Designing a minibinder against the phosphohistidine phosphatase SixA

This site on SixA from Succinivibrio mixes aromatic and aliphatic side chains with charges of both signs. A binder has to cover the oily surface while compensating any polar group that it pulls away from water. No experiment stands behind the structures or binding outcomes here; all are predictions.

Target sequence: MRIIVMRHGEAIFCDDDRILSLTGQKEALDTAMQLKSFLGSVNRIICSPKTRAVQTANIVKSVLAESSDLDYLSDLTPSGDVDSVISYVEAVCKPDDTVLLVSHLPLVEYLSYEFVHMKRCSPSFKTACALVIDIEGRKTDFKRFITPFMAPVSYE

Starting binder, 85 residues: SQLTPDQFAQRLKDRLDRELEEFFANRPPKFSEEHWQIPRRHFEEAFREQLQQFLPQVRAEVAELNRRGERPSLEDYVRRFNGQI

Modelled complex:
């Protein structure tokens, strides 16, 4: 299984909601293009129901997973439960799936620790950053950290 | 008597800062102190940045409510901000 943990793009307050800014949209698109270059496609997208996360997920879907519908998971909100997210992924995803999770601080960093069983410290997730993790038993590890408009960091 | 927009904004900030501290008060045993505090610090920084963007809107709304003789509700603003983080 391959997991991508992604923080939503930059958001602004608009009409009693937080929505992606123009900068946040460009960030999400750049990260999506870098993900496409590295891994080609994703076959499952699960996102927080917050507008900014849904908007981010739809931008990435347009690049990586045009046929996939979004799954919404309330445990991907900032106050969500890490163990519930992991249990959901284990219950609904197949071993050969490439799965995108779109979430928020602090959860993206706590998820990153949990997926590798505290083997590595999480990178600092700025908006629209994405961490690629390969789940391979004892070989489970971070593979690539993508920051918008920057060269990616490889963990090999 | 009425709170000024700045006084109300400060009370809102103080309340939300306390809730932020409470959010991280119960570290799960499986997280070491280091694994708990680093993501916490990153979130607290982002939370405070978001609050700074929110407070100008709060001040403007409180000023208008004060002009109309209406009292702003601290709880309503707390719910609005928490629903949006």
């Amino acid at each position: 299984m391959r997991i991508i943990v992604m923080r939503h793009g930059e958001a602004i307050f608009c009409d009693d909601d937080r929505i992606l800014s123009l900068t946040g949209q460009k960030e999400a698109l750049d990260t999506a293009m870098q993900l496409k270059s590295f891994l080609g496609s994703v076959n499952r997208i699960i996102c927080s129901p917050k507008t900014r996360a849904v908007q981010t997920a739809n931008i990435v879907k347009s690049v990586l997973a045009e046929s996939s519908d979004l799954d919404y998971l309330s445990d991907l909100t900032p106050s969500g439960d890490v163990d519930s997210v992991i249990s959901y992924v284990e219950a609904v995803c197949k071993p050969d799936d490439t799965v995108l999770l779109v979430s928020h601080l602090p959860l993206v960093e706590y998820l990153s620790y949990e997926f590798v069983h505290m083997k590595r410290c999480s990178p600092s997730f700025k908006t629209a950053c994405a961490l690629v993790i390969d789940i391979e038993g004892r070989k489970t590890d971070f593979k690539r950290f993508i920051t918008p408009f920057m060269a990616p960091v490889s963990y090999e | 008597s009425q709170l000024t927009p700045d006084q109300f904004a400060q009370r809102l900030k103080d309340r939300l800062d306390r809730e932020l501290e409470e959010f991280f008060a119960n570290r799960p045993p499986k997280f070491s102190e280091e694994h708990w505090q680093i993501p916490r610090r990153h979130f607290e920084e982002a939370f405070r940045e978001q609050l700074q963007q929110f407070l100008p809107q709060v001040r403007a709304e409180v000023a208008e409510l004060n002009r109309r003789g209406e009292r702003p509700s601290l709880e309503d603003y707390v719910r609005r901000f928490n629903g949006q983080i």

Each variant is made from, and compared with, the best design so far, called the reference. The starting binder is the first reference.

1. Q: If the H35N variant were built, would it bind better than the reference? A: Probably not; they are predicted to be about even. In binder helix 2, H35 rests against target Y113 and M118, while the smaller asparagine reaches only Y113. This particular M118 contact therefore seems to add little. The reference keeps H35.

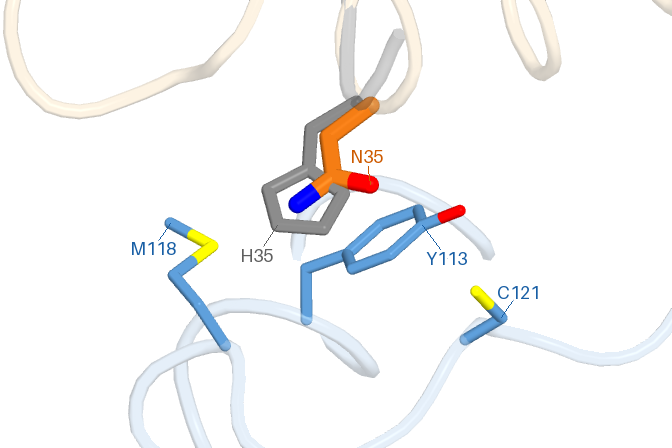
H35N beside target Y113, M118 and C121, with the old side chain gray, the new one orange and target residues blue. Here and below, any dashes link polar atoms that lie close in one sampled model; the text follows the consensus of the predictions, so the two can differ.

2. Q: Is the I38R variant predicted to be a stronger binder? A: No, weaker. I38, in binder helix 2, only grazes target E109 and Y113. Arginine lies against target C121 but finds no salt bridge, so it may bring a charge to the interface without a partner. The edit is dropped.

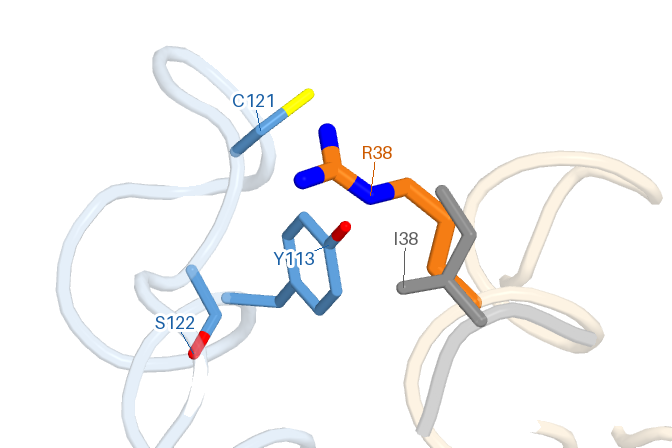
I38R with target Y113, C121 and S122.

3. Q: How is binding affected by G83R with Q84L? A: Positively, in the prediction. At the end of binder helix 3, position 83 keeps its backbone hydrogen bond to target K50. Leucine, like the glutamine before it, fits against target F13, D17 and R18, with a backbone bond to target R52. Glutamine's bond to the R18 backbone gives way to one from leucine's own backbone to R18. A nonpolar side chain may suit the F13 ring, but neither edit is tested alone. Both enter the reference.

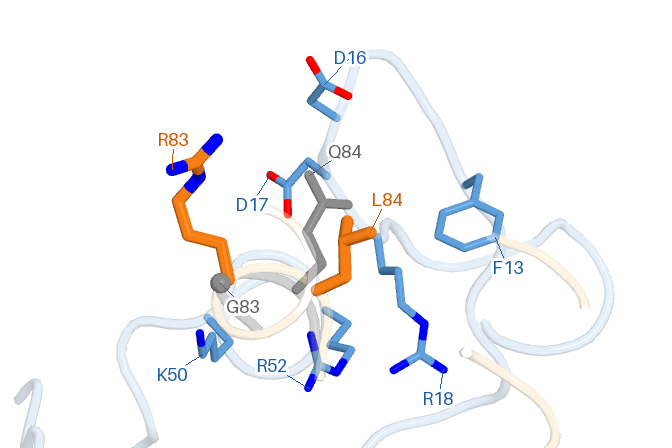
Q84L and G83R with target F13, D16, D17, R18, K50 and R52.

4. Q: Does F31Y bring about stronger binding? A: Yes, stronger binding is predicted. F31, in a binder loop, touches target Y110, Y113 and M118. Tyrosine stays against Y110 and M118 and adds a hydrogen bond to target E114. The likely benefit is a hydroxyl that serves the carboxylate while the ring still covers oily surface. Y31 is carried forward.

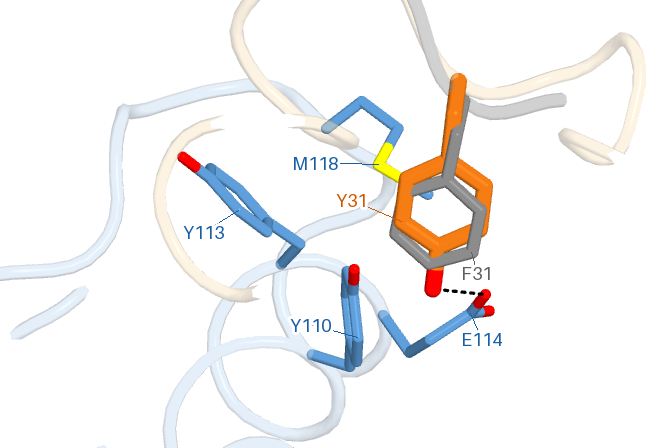
F31Y with target Y110, Y113, E114 and M118.

5. Q: Does Q50D reduce how well the binder holds the target? A: No, the modelled hold becomes firmer. Q50, in binder helix 2, hydrogen-bonds to target R18. Aspartate turns this into a salt bridge, and binder F54 comes against target F13. Pairing a negative charge with the arginine probably explains the gain. The edit joins the reference.

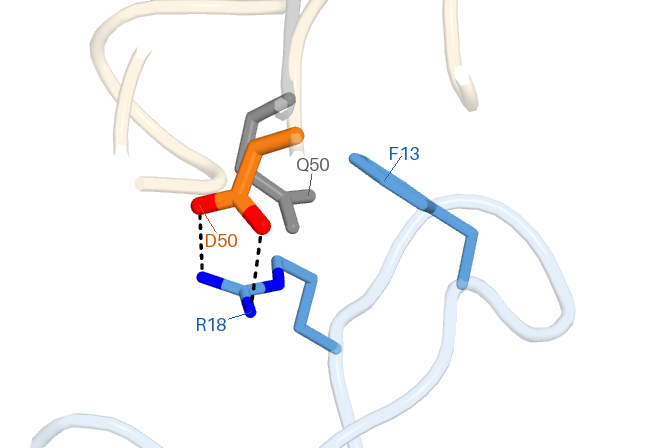
Q50D with target F13 and R18.

6. Q: If a variant with K30V, Y31F and I85P were built, would it beat the reference? A: Probably not; it is predicted to fall far short. In the reference, binder K30 forms salt bridges with target D83 and E114, Y31 bonds to the same E114, and the I85 backbone bonds to target R52. The variant cannot be placed reliably on the target, so its contacts are unknown. Valine lacks the charge, phenylalanine lacks the hydroxyl and proline constrains the backbone; any of these could contribute. None is kept.

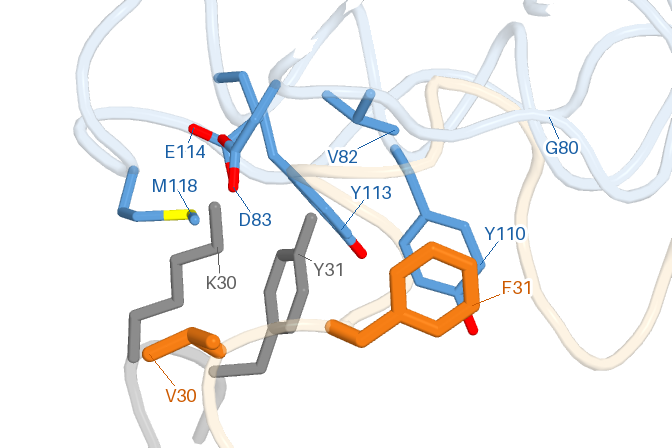
Y31F and K30V, with the variant laid onto the earlier design's pose, near target D83, Y110, Y113, E114 and M118.

7. Q: Is the variant with H35T and H42L a stronger binder? A: No, it is computed to be far weaker. Threonine gives up target M118, as asparagine did without harm. H42, in binder helix 2, hydrogen-bonds to target E109, whereas leucine only lies against target L105, S124 and F125. The lost polar bond is a plausible cause, though the paired edits leave this unproven. The reference stands.

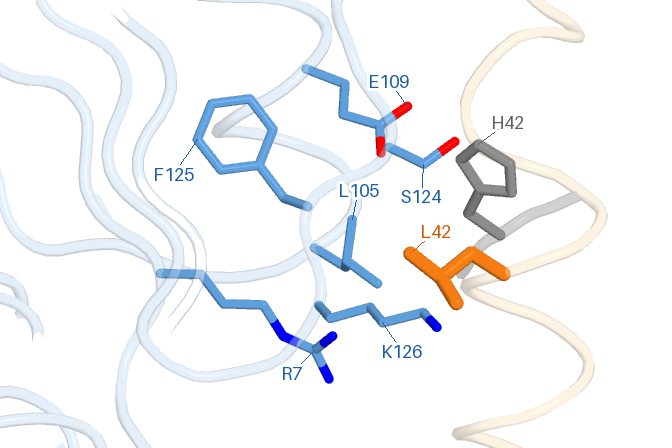
H42L with target R7, L105, E109, S124, F125 and K126.

8. Q: How is binding affected by P39S, R40E and A46D? A: Very negatively, by prediction. In binder helix 2, P39 nestles against target E109, Y110 and Y113, while binder R40 and A46 hardly reach the target. Afterwards, S39 hydrogen-bonds to target E109, E40 bonds to target Y110, and D46 forms a salt bridge with target R7. Position 39 loses both tyrosines, however, and the new bonds may not repay the lost packing and the cost of shedding water. All three edits are discarded.

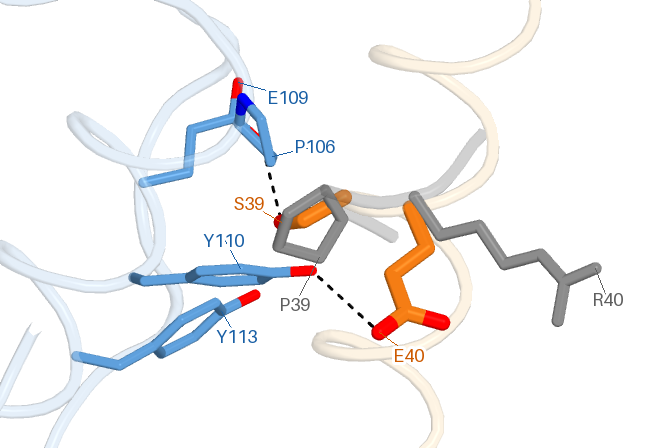
P39S and R40E with target P106, E109, Y110 and Y113.

9. Q: Does E34R bring about stronger binding? A: No, predicted binding weakens greatly. Either side chain at this position in binder helix 2 merely brushes target Y113 and C121. Contacts shift elsewhere, with binder Y31 leaving target M118, but they do not clearly explain so large a loss. E34 stays.

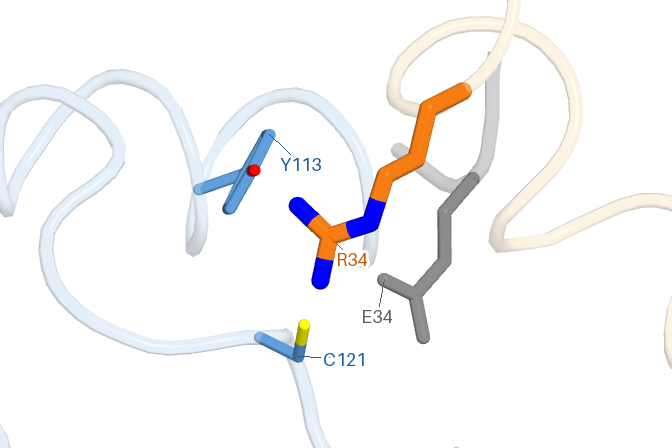
E34R with target Y113 and C121.

10. Q: Do K30R and L84Y loosen the binder's hold? A: Yes, the expected hold is reduced. Arginine preserves lysine's salt bridges to target D83 and E114. Tyrosine keeps leucine's neighbours and adds a hydrogen bond to the backbone of target D16, but binder R83 loses the salt bridge and hydrogen bond it makes with D16 in the reference. The larger ring may displace that pairing, although neither edit is isolated. Both are dropped.

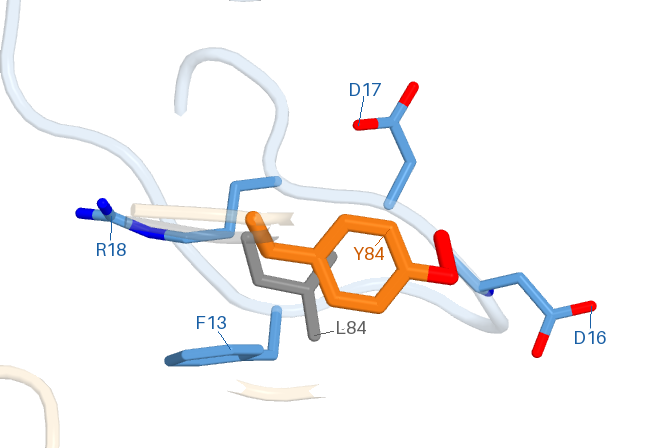
L84Y with target F13, D16, D17 and R18.

11. Q: If built, would the variant with F23H and F43W beat the reference? A: Probably not; it is predicted to fall short. F23, in binder helix 1, touches target S79, while histidine makes no lasting contact. In binder helix 2, W43 meets the same target P78, L105 and P106 as F43. Either the lost contact or extra bulk with no new partner could be responsible. Both phenylalanines remain.

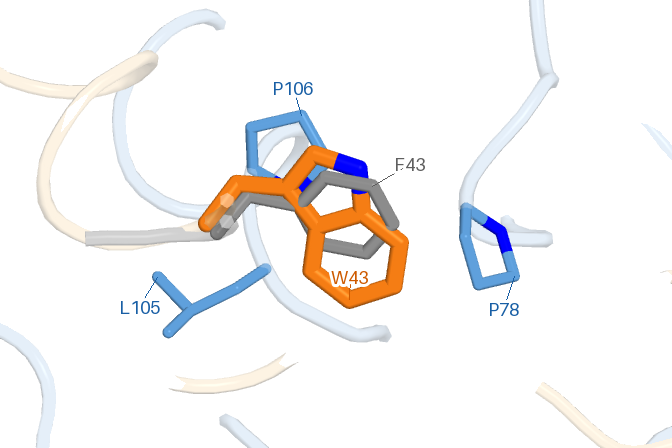
F43W with target P78, L105 and P106.

12. Q: Is the variant with K30E and F81W a stronger binder? A: No, it is modelled as far weaker. Glutamate loses lysine's salt bridges to target D83 and E114 and makes no stable contact, as might be expected of an acid facing acids. In binder helix 3, W81 sits more fully against target F13 than F81 does. The charge reversal is the likelier cause, though it is not tested alone. Neither edit is kept.

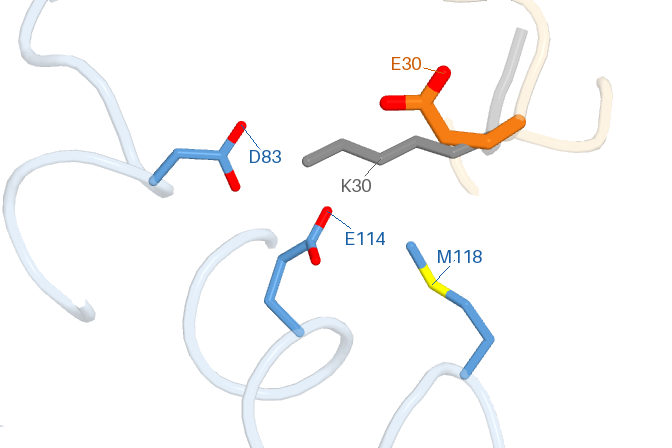
K30E with target D83, E114 and M118.

13. Q: How is binding affected by P29A, H35F and H42D? A: Positively, as computed. Binder loop position 29 has no lasting target contact before or after. Where H35 meets target Y113 and M118, F35 spreads across target E109, Y110, Y113 and C121. D42 exchanges histidine's hydrogen bond to target E109 for one to target S124, while lying close to E109's like charge. The backbone of binder S32 also gains a bond to target Y113. Broader aromatic packing and the new bonds may outweigh the repulsion, but the credit belongs to the set. All three edits enter the reference.

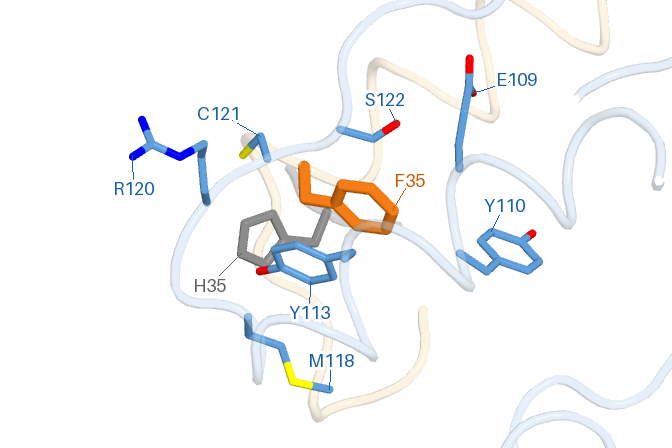
H35F with target E109, Y110, Y113, M118 and C121.

14. Q: Does Q53W bring about stronger binding? A: No, modelled binding weakens sharply. Glutamine and tryptophan, in binder helix 2, both lean on target F13. Farther away, binder S32 loses its hydrogen bonds to target Y113, and binder E34 leaves target C121. The bulky ring may shift how the whole binder sits. Q53 is retained.

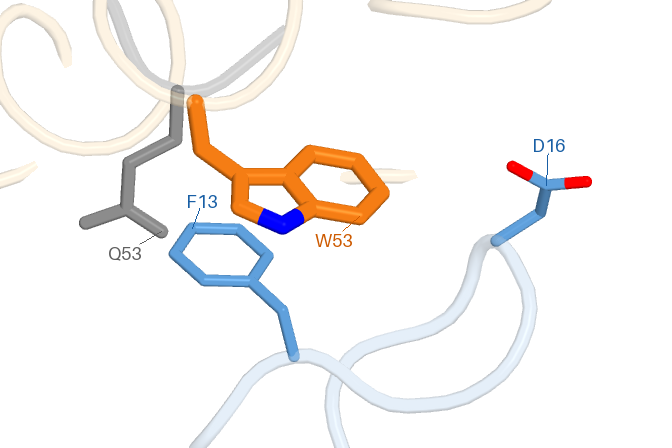
Q53W with target F13 and D16, with the old binder laid onto the new pose.

15. Q: Does D42E reduce the binder's hold? A: Yes, the predicted hold is reduced. The longer glutamate reaches target R7 and K126 to form salt bridges, but gives up aspartate's hydrogen bond to target S124. Binder S32 again loses its bonds to target Y113, and E34 its contact with target C121. Reaching the new partners may cost more in overall fit than it returns. D42 stays.

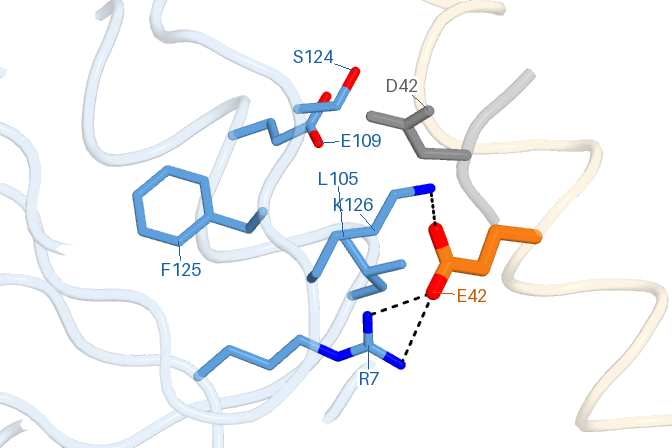
D42E with target R7, L105, E109, S124, F125 and K126.

The best design overall is variant 13, which carries P29A, F31Y, H35F, H42D, Q50D, G83R and Q84L. It is predicted to bind far better than the start, and its interface is modelled with confidence.

Final sequence: SQLTPDQFAQRLKDRLDRELEEFFANRPAKYSEEFWQIPRRDFEEAFREDLQQFLPQVRAEVAELNRRGERPSLEDYVRRFNRLI

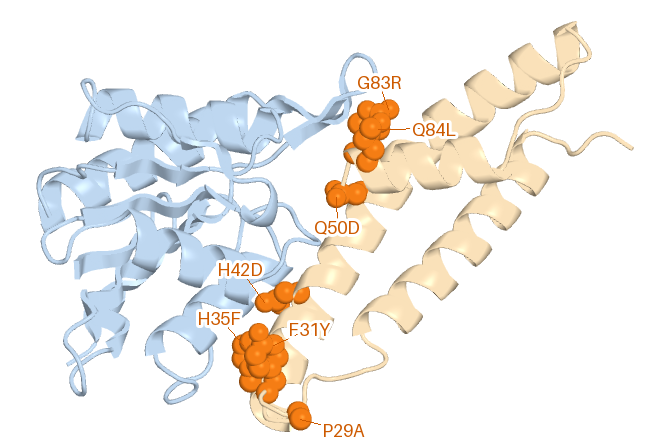
The whole final complex, with the target pale blue, the binder pale orange and the side chains that differ from the start as orange spheres.

What does this target want from a binder? Around target Y110 and Y113, the predictions favor aromatic packing edged with matched polar groups. Binder K30 supplies a positive charge for target D83 and E114, and tyrosine at 31 offers both a ring and a hydrogen bond. Binder F35, W36 and P39 cover target Y110, while binder S32 bonds to target Y113. In the middle of the site, the predictions favor aspartate over glutamate at binder position 42, beside target S124, and keeping the phenylalanines at 23 and 43, near target P106.

At the other end, they favor aspartate at binder position 50 for target R18, and the combination of arginine at 83 for target D16 with leucine at 84 against target F13. The binder's last residues also tie their backbone to target K50 and R52.

The predictions argue against reversing the charge at binder position 34 or placing tryptophan at 53. Less directly, because those edits come in groups, they argue against losing the positive charge at 30, replacing P39, putting leucine at 42 or enlarging 43 and 84. A new salt bridge is no guarantee of better predicted binding, so weigh each added contact against what is lost elsewhere.